# Side-chain changes in a nanobody against an Oscillatoriales HEAT repeat protein

The target was a HEAT repeat domain-containing protein from Oscillatoriales.

Target sequence: MIEDKSVKTSNVQNSVISTGNVVGNITNTHSTSAQQKNLTEAAAEIQQLLAQLSQSYPTTTAKEKRDLAIKAIEEIDKNPDIKAKVINALRAGGTAALMELINNPVVRILTPMLDSLLEDAN

Starting nanobody, numbered sequentially along the chain: QVQLQESGGGLVQAGGSLRLSCAVSGSTIGIESMDWYRQAPGKQRELVASLDYYGDTDYADSVKGRFTITRDNAKNTVYLQMNSLKPEDTAVYYCHALKFVRGSSSGFYDYWGQGTQVTVSS

This is the structural model for those sequences.
């Protein structure tokens, strides 16, 4: 059987916070540390939002997951500070890197939706 | 927004094969899945095969092992390879996309092609 020839997006490398703990000032870790801070801050905002929404909305079916993910995007759109953090993280590290830091059933659905958020910001 | 155009349908003998194509034009950002449905006369439209954002596939029980959904991202085309065709596979086959769209009414929207006739003679 010939399976899908396209490359799965799941091959994106899982980026746990990469510390800039390199010897001395010879290696500039500020830009890497700033990118990781941007990713970590945005991931924390999304994780908290998803946790709050999950208290009120189920995620058992695919439709329920889509509905929750829509609510999450809408809440991000309503909050300029959170939206700016999310967009900055997407620009700095990419959607896959950001979503690897989030543990929630809707991550697989939310990922292509964040691509749409980034497109509109650009 | 996104437009879908099927091709490759026709008349084929039982036991034969056909390959359907679905050309995708417009923006693919936000597409969660590309799918094939079919509708036989007097019956409801039914899901045949699904291919999600990550490349994962799912099939109706009636076609498992005989049909394969694939995509060619360079050509923006989705395919349905249909082998070991039976008279029961006679139907109009529709390409479908489920796409997240942001706007005043954010949500997931269904996009359909025009359909292509597949007729399997005994």

All structures and binding outcomes were computed, and none was tested experimentally.

## Phe100→His + Phe108→Leu

Introducing Phe100→His + Phe108→Leu produced a steep decline in predicted binding, and the complex could not be modelled reliably. These CDR3 phenylalanines had covered a largely hydrophobic target patch, with Phe100 against Ile70, Ile73, Met113 and Ser116, and Phe108 against Arg66, Ile70, Ile109 and Met113. Weakening that cover probably mattered, although the two changes could not be separated.

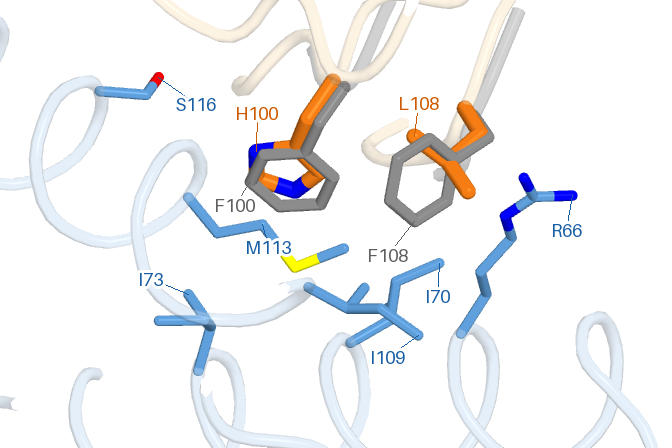
Phe100→His + Phe108→Leu near target Ile70, Ile73 and Met113, with old side chains gray, new ones orange and target residues blue. Only one of the repeated predictions is pictured each time, with dashes for its possible hydrogen bonds; the discussion ignores those that don't recur across predictions.

## Phe108→His

Phe108→His alone decreased the nanobody's predicted affinity. Histidine still lay against the target's Arg66 and formed a hydrogen bond with it, but lost Ile70, Ile109 and Met113 as the binder shifted. One polar bond was apparently a poor exchange for hydrophobic packing.

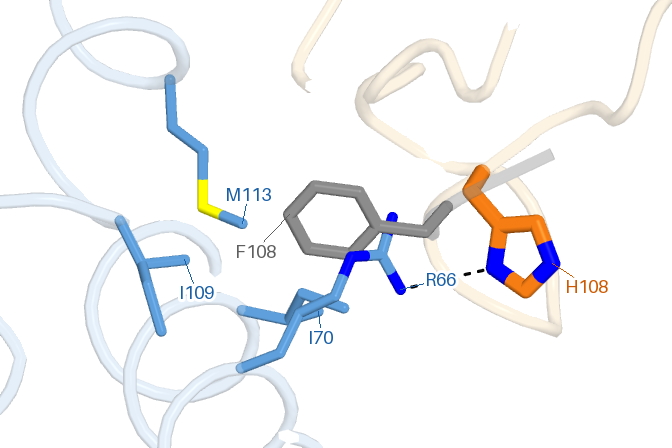
Phe108→His with target Arg66, Ile70, Ile109 and Met113.

## Tyr53→His

For the Tyr53→His variant, the interface was predicted to bind worse. Tyr53, in CDR2, had rested on the target's Pro112 and hydrogen-bonded to Asp115, whereas the shorter histidine met only Thr111. Neighbouring Tyr54 also lost its bond to the target's Arg108 backbone, so the cost may have come from unsettling the loop's fit.

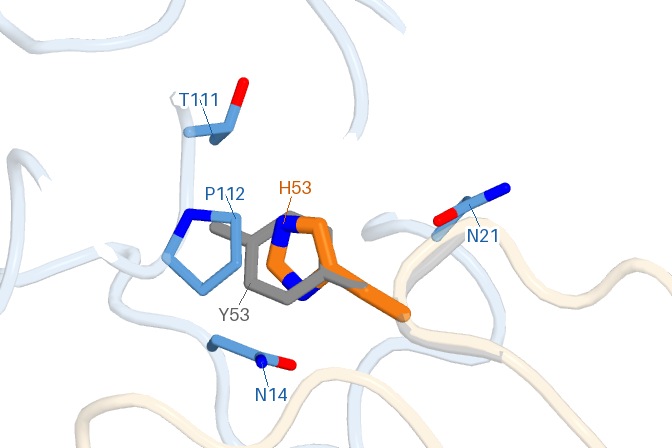
Tyr53→His near target Thr111 and Pro112, with the old binder superimposed on the new pose.

## Ile29→Arg

Variant Ile29→Arg was modelled as a compromised binder. In CDR1, isoleucine had lain across the target's Asp115, Ser116 and Glu119. Arginine formed a salt bridge with Glu119 but left the other two, suggesting that fit along this helix counted for more than charge pairing.

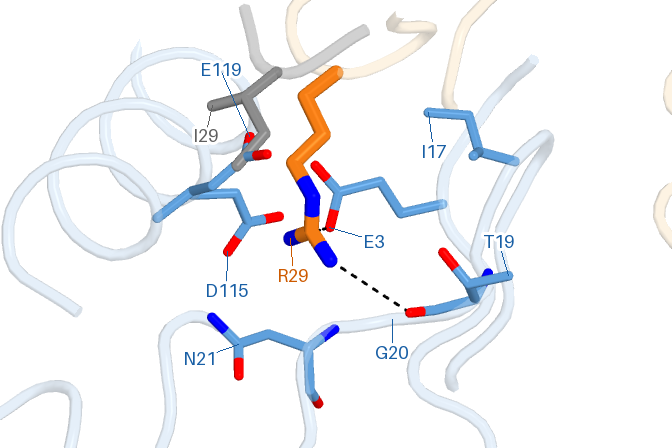
Ile29→Arg near target Asp115 and Glu119.

## Tyr54→Asp

Introducing Tyr54→Asp brought a decline in predicted binding. The CDR2 tyrosine had packed against the target's Arg108 and hydrogen-bonded to its backbone and to Thr111. Aspartate kept only the packing and formed no salt bridge. Arg108 was already paired with the binder's Asp52 and Asp56, so another acid probably offered less than a ring.

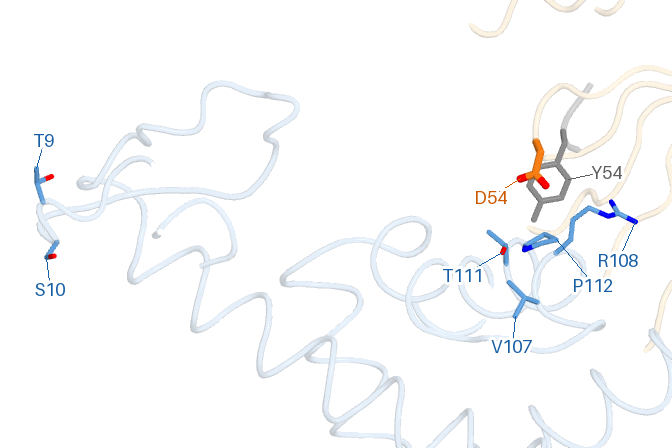
Tyr54→Asp near target Arg108 and Thr111.

## Arg102→Tyr

Arg102→Tyr increased predicted affinity, and this variant became the parent sequence. The CDR3 arginine had made salt bridges with the target's Asp77 and Asp120 but sat near the like-charged Lys83. Tyrosine retained the packing on Ser116, Leu117 and Asp120, extended it to Ile73 and Asp77, and hydrogen-bonded to Asp77, Lys83 and, through a backbone contact, Ser116. A neutral ring whose hydroxyl can both donate and accept seemed better suited to these mixed charges.

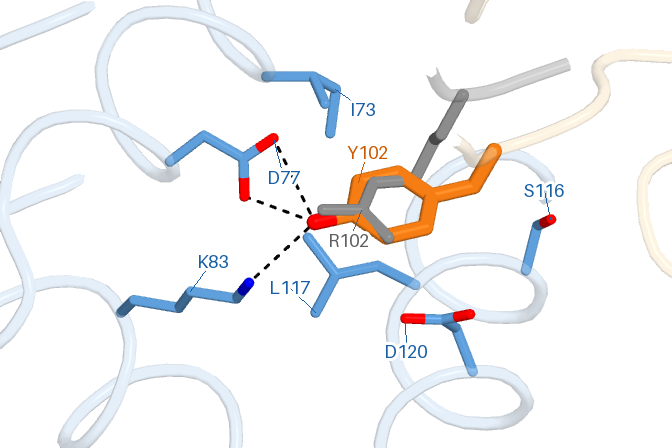
Arg102→Tyr with target Ile73, Asp77, Lys83, Leu117 and Asp120.

## Glu32→Gln

With Glu32→Gln, the interface was predicted to bind better, and the change joined the parent sequence. The CDR1 glutamate had only grazed the target's Arg66 and Ile109. Glutamine packed against Ile109 and hydrogen-bonded to its backbone, plausibly because an amide can donate a hydrogen bond and is easier to bury than a carboxylate.

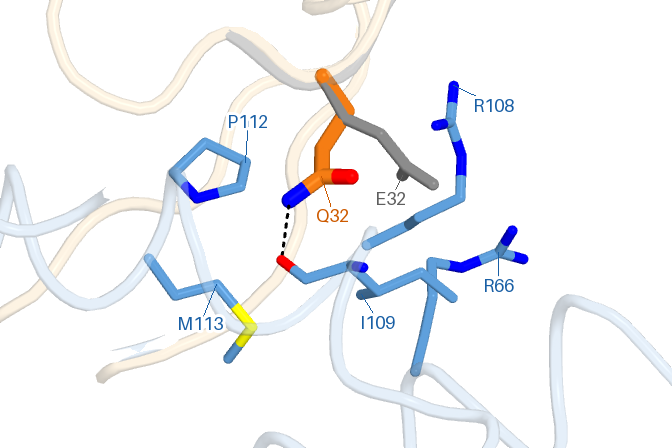
Glu32→Gln near target Arg66 and Ile109.

## Phe108→Tyr

Variant Phe108→Tyr was predicted to be roughly equivalent to the parent sequence and was not retained. Both rings contacted the target's Arg66, Ile70 and Met113, while a shift in pose brought gains and losses elsewhere. Unlike histidine, tyrosine preserved the hydrophobic contacts, and its hydroxyl added no evident benefit.

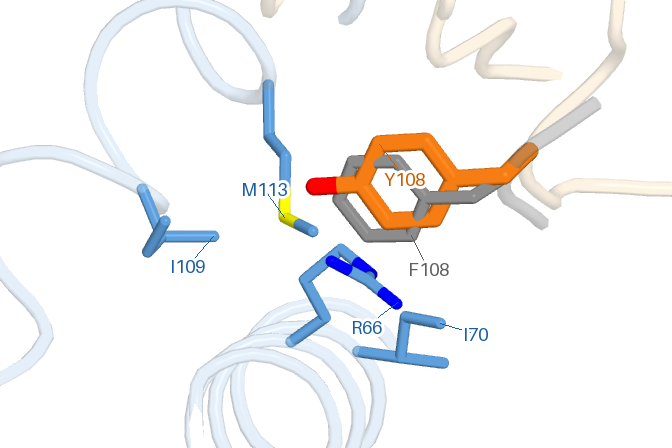
Phe108→Tyr with target Arg66, Ile70 and Met113.

## Tyr53→Lys

Introducing Tyr53→Lys caused a large fall in predicted binding and left no dependable pose. Lysine might in principle have paired with the target's Asp115, but it lacked the ring that had rested on Pro112. Without a reliable structure, that explanation remained tentative.

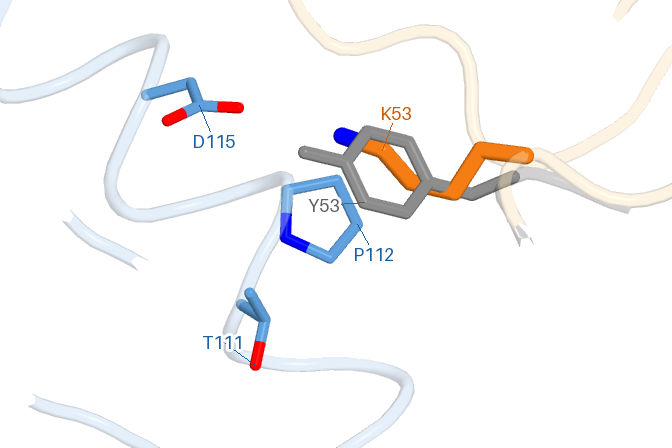
Tyr53→Lys near target Thr111, Pro112 and Asp115, with the variant superimposed on the earlier pose.

## Tyr54→Ile + Tyr102→Asp

Tyr54→Ile + Tyr102→Asp greatly decreased predicted affinity, and the nanobody adopted a different pose. Ile54 still touched the target's Arg108 but made neither of tyrosine's hydrogen bonds. Asp102 formed a salt bridge with Lys83, yet lost Ile73 and placed negative charge beside Asp77 and Asp120. Repulsion may have compounded the loss of both rings.

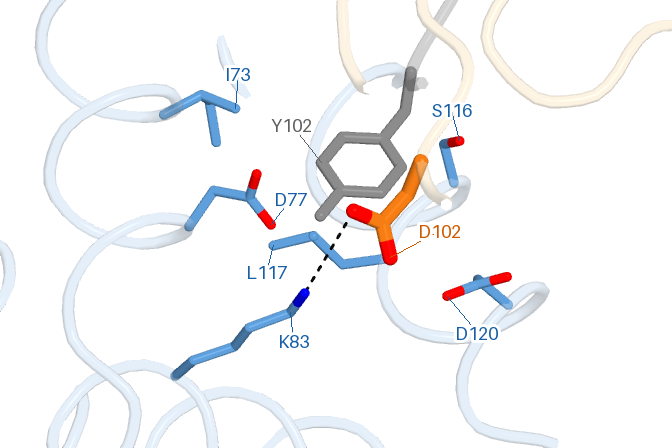
Tyr102→Asp near target Asp77, Lys83 and Asp120.

## Tyr54→Ile + Tyr102→Val

For the Tyr54→Ile + Tyr102→Val variant, the modelled interface bound far worse than that of the parent sequence. Ile54 again kept only its packing on the target's Arg108. Valine touched Ser116, Leu117 and Asp120 but did not reach Ile73, Asp77 or Lys83. The pair thus fared badly even without added charge, though either change could have been responsible.

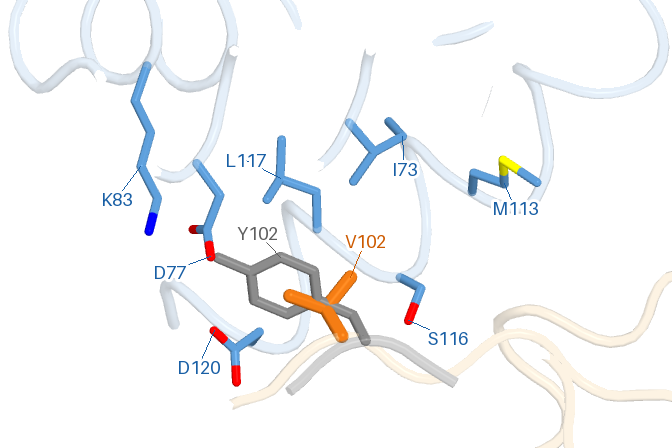
Tyr102→Val near target Ser116, Leu117 and Asp120.

## Leu98→Asp + Phe100→Tyr

Variant Leu98→Asp + Phe100→Tyr was predicted to be an improved binder and became the parent sequence. In CDR3, Asp98 turned simple packing against the target's Arg66 into a salt bridge. Tyr100 gave up Ile73, stayed on Met113 and Ser116, and gained a backbone hydrogen bond with Ser116. Elsewhere, the binder's Ser27 bonded to Glu119, Tyr53 met Thr111, and Tyr102 regained its bond with Ser116. Neither change could be credited alone.

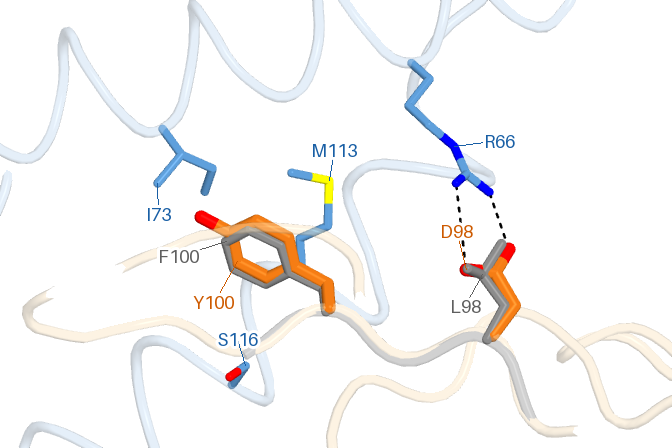
Leu98→Asp + Phe100→Tyr near target Arg66, Met113 and Ser116, with the old binder superimposed on the new pose.

## Tyr53→His + Tyr54→Phe

Introducing Tyr53→His + Tyr54→Phe gave little shift in predicted binding, so the parent sequence stood. His53 lost the target's Thr111 and Asp115 but this time stayed on Pro112. Phe54 remained against Arg108 and exchanged the Thr111 hydrogen bond for packing. Ring contacts therefore seemed more important than the hydroxyls, although both the neighbour and the parent sequence differed from the earlier His53 variant.

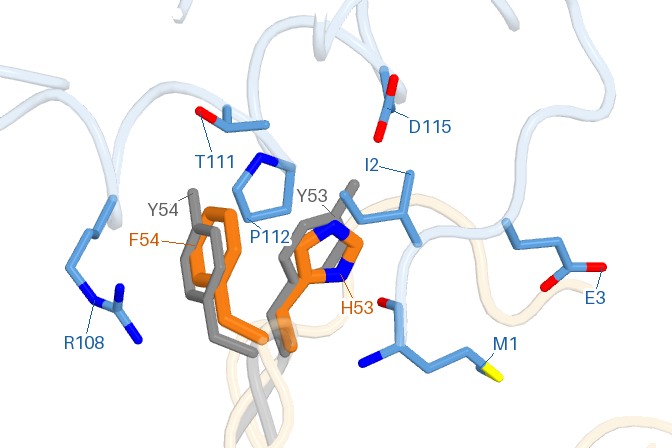
Tyr53→His + Tyr54→Phe near target Arg108, Thr111, Pro112 and Asp115.

## Ile29→Tyr + Tyr100→Thr

Ile29→Tyr + Tyr100→Thr sharply decreased predicted affinity. Tyr29 touched the same target residues as isoleucine, but Thr100 retained only Met113, and the binder's Tyr102 lost its hydrogen bonds with Asp77, Lys83 and Ser116. The ring at position 100 may have braced CDR3, though a cost from the bulkier Tyr29 could not be excluded.

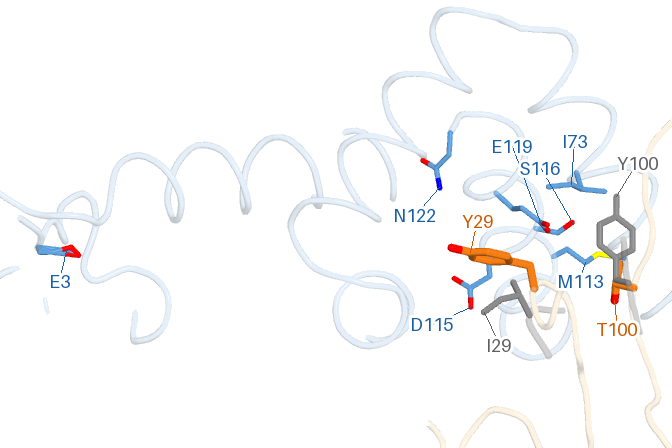
Ile29→Tyr + Tyr100→Thr near target Met113, Asp115, Ser116 and Glu119.

## Thr28→Ala + Gly30→Asp

For the Thr28→Ala + Gly30→Asp variant, the interface was predicted to bind much worse. Position 28 in CDR1 made no persistent contact before or after. Gly30 had only brushed the target's Pro112 and Ser116, whereas aspartate pressed against Asp115 and Ser116, hydrogen-bonded to the latter and approached the like-charged Glu119. The binder's Ile29 also lost Ser116. Repulsion and crowding were plausible causes, as was altered loop shape from either change.

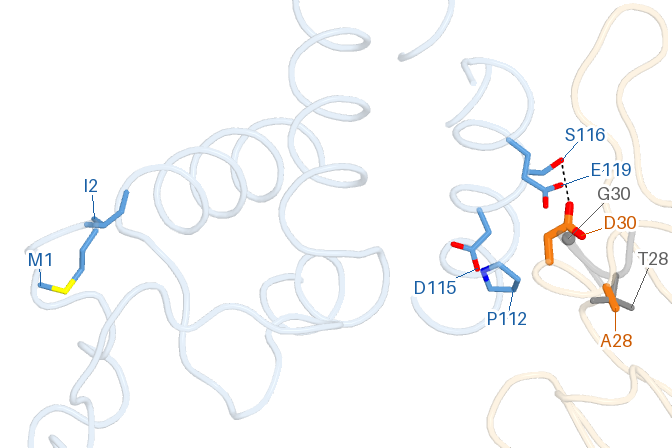
Thr28→Ala + Gly30→Asp near target Asp115, Ser116 and Glu119.

## The final design and the target's preferences

The best design carried Glu32→Gln + Leu98→Asp + Phe100→Tyr + Arg102→Tyr. Its interface was modelled with confidence, and it was predicted to bind far better than the starting nanobody.

Final sequence: QVQLQESGGGLVQAGGSLRLSCAVSGSTIGIQSMDWYRQAPGKQRELVASLDYYGDTDYADSVKGRFTITRDNAKNTVYLQMNSLKPEDTAVYYCHADKYVYGSSSGFYDYWGQGTQVTVSS

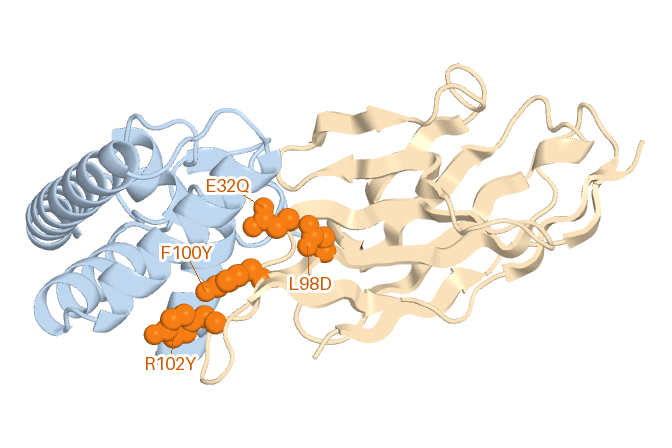
The final complex, with the target pale blue, the binder pale orange and side chains differing from the start as orange spheres.

The predictions favored large aromatic side chains in CDR3: phenylalanine or tyrosine at binder positions 100 and 108 over the target's Met113 and its surroundings, and tyrosine at 102 between Asp77, Lys83 and Asp120. In CDR2 they favored rings at 53 and 54 against Pro112 and Arg108, and in CDR1 isoleucine at 29 along the helix and glutamine at 32 against Ile109. Charge fitted where aspartates faced the target's arginines, with 52 and 56 (never varied) at Arg108 and 98 at Arg66.

The predictions disfavored replacing interface rings with small or charged side chains, giving up broad packing for a single polar bond, and, less certainly, placing acids at binder positions 30 and 102 beside the target's own carboxylates.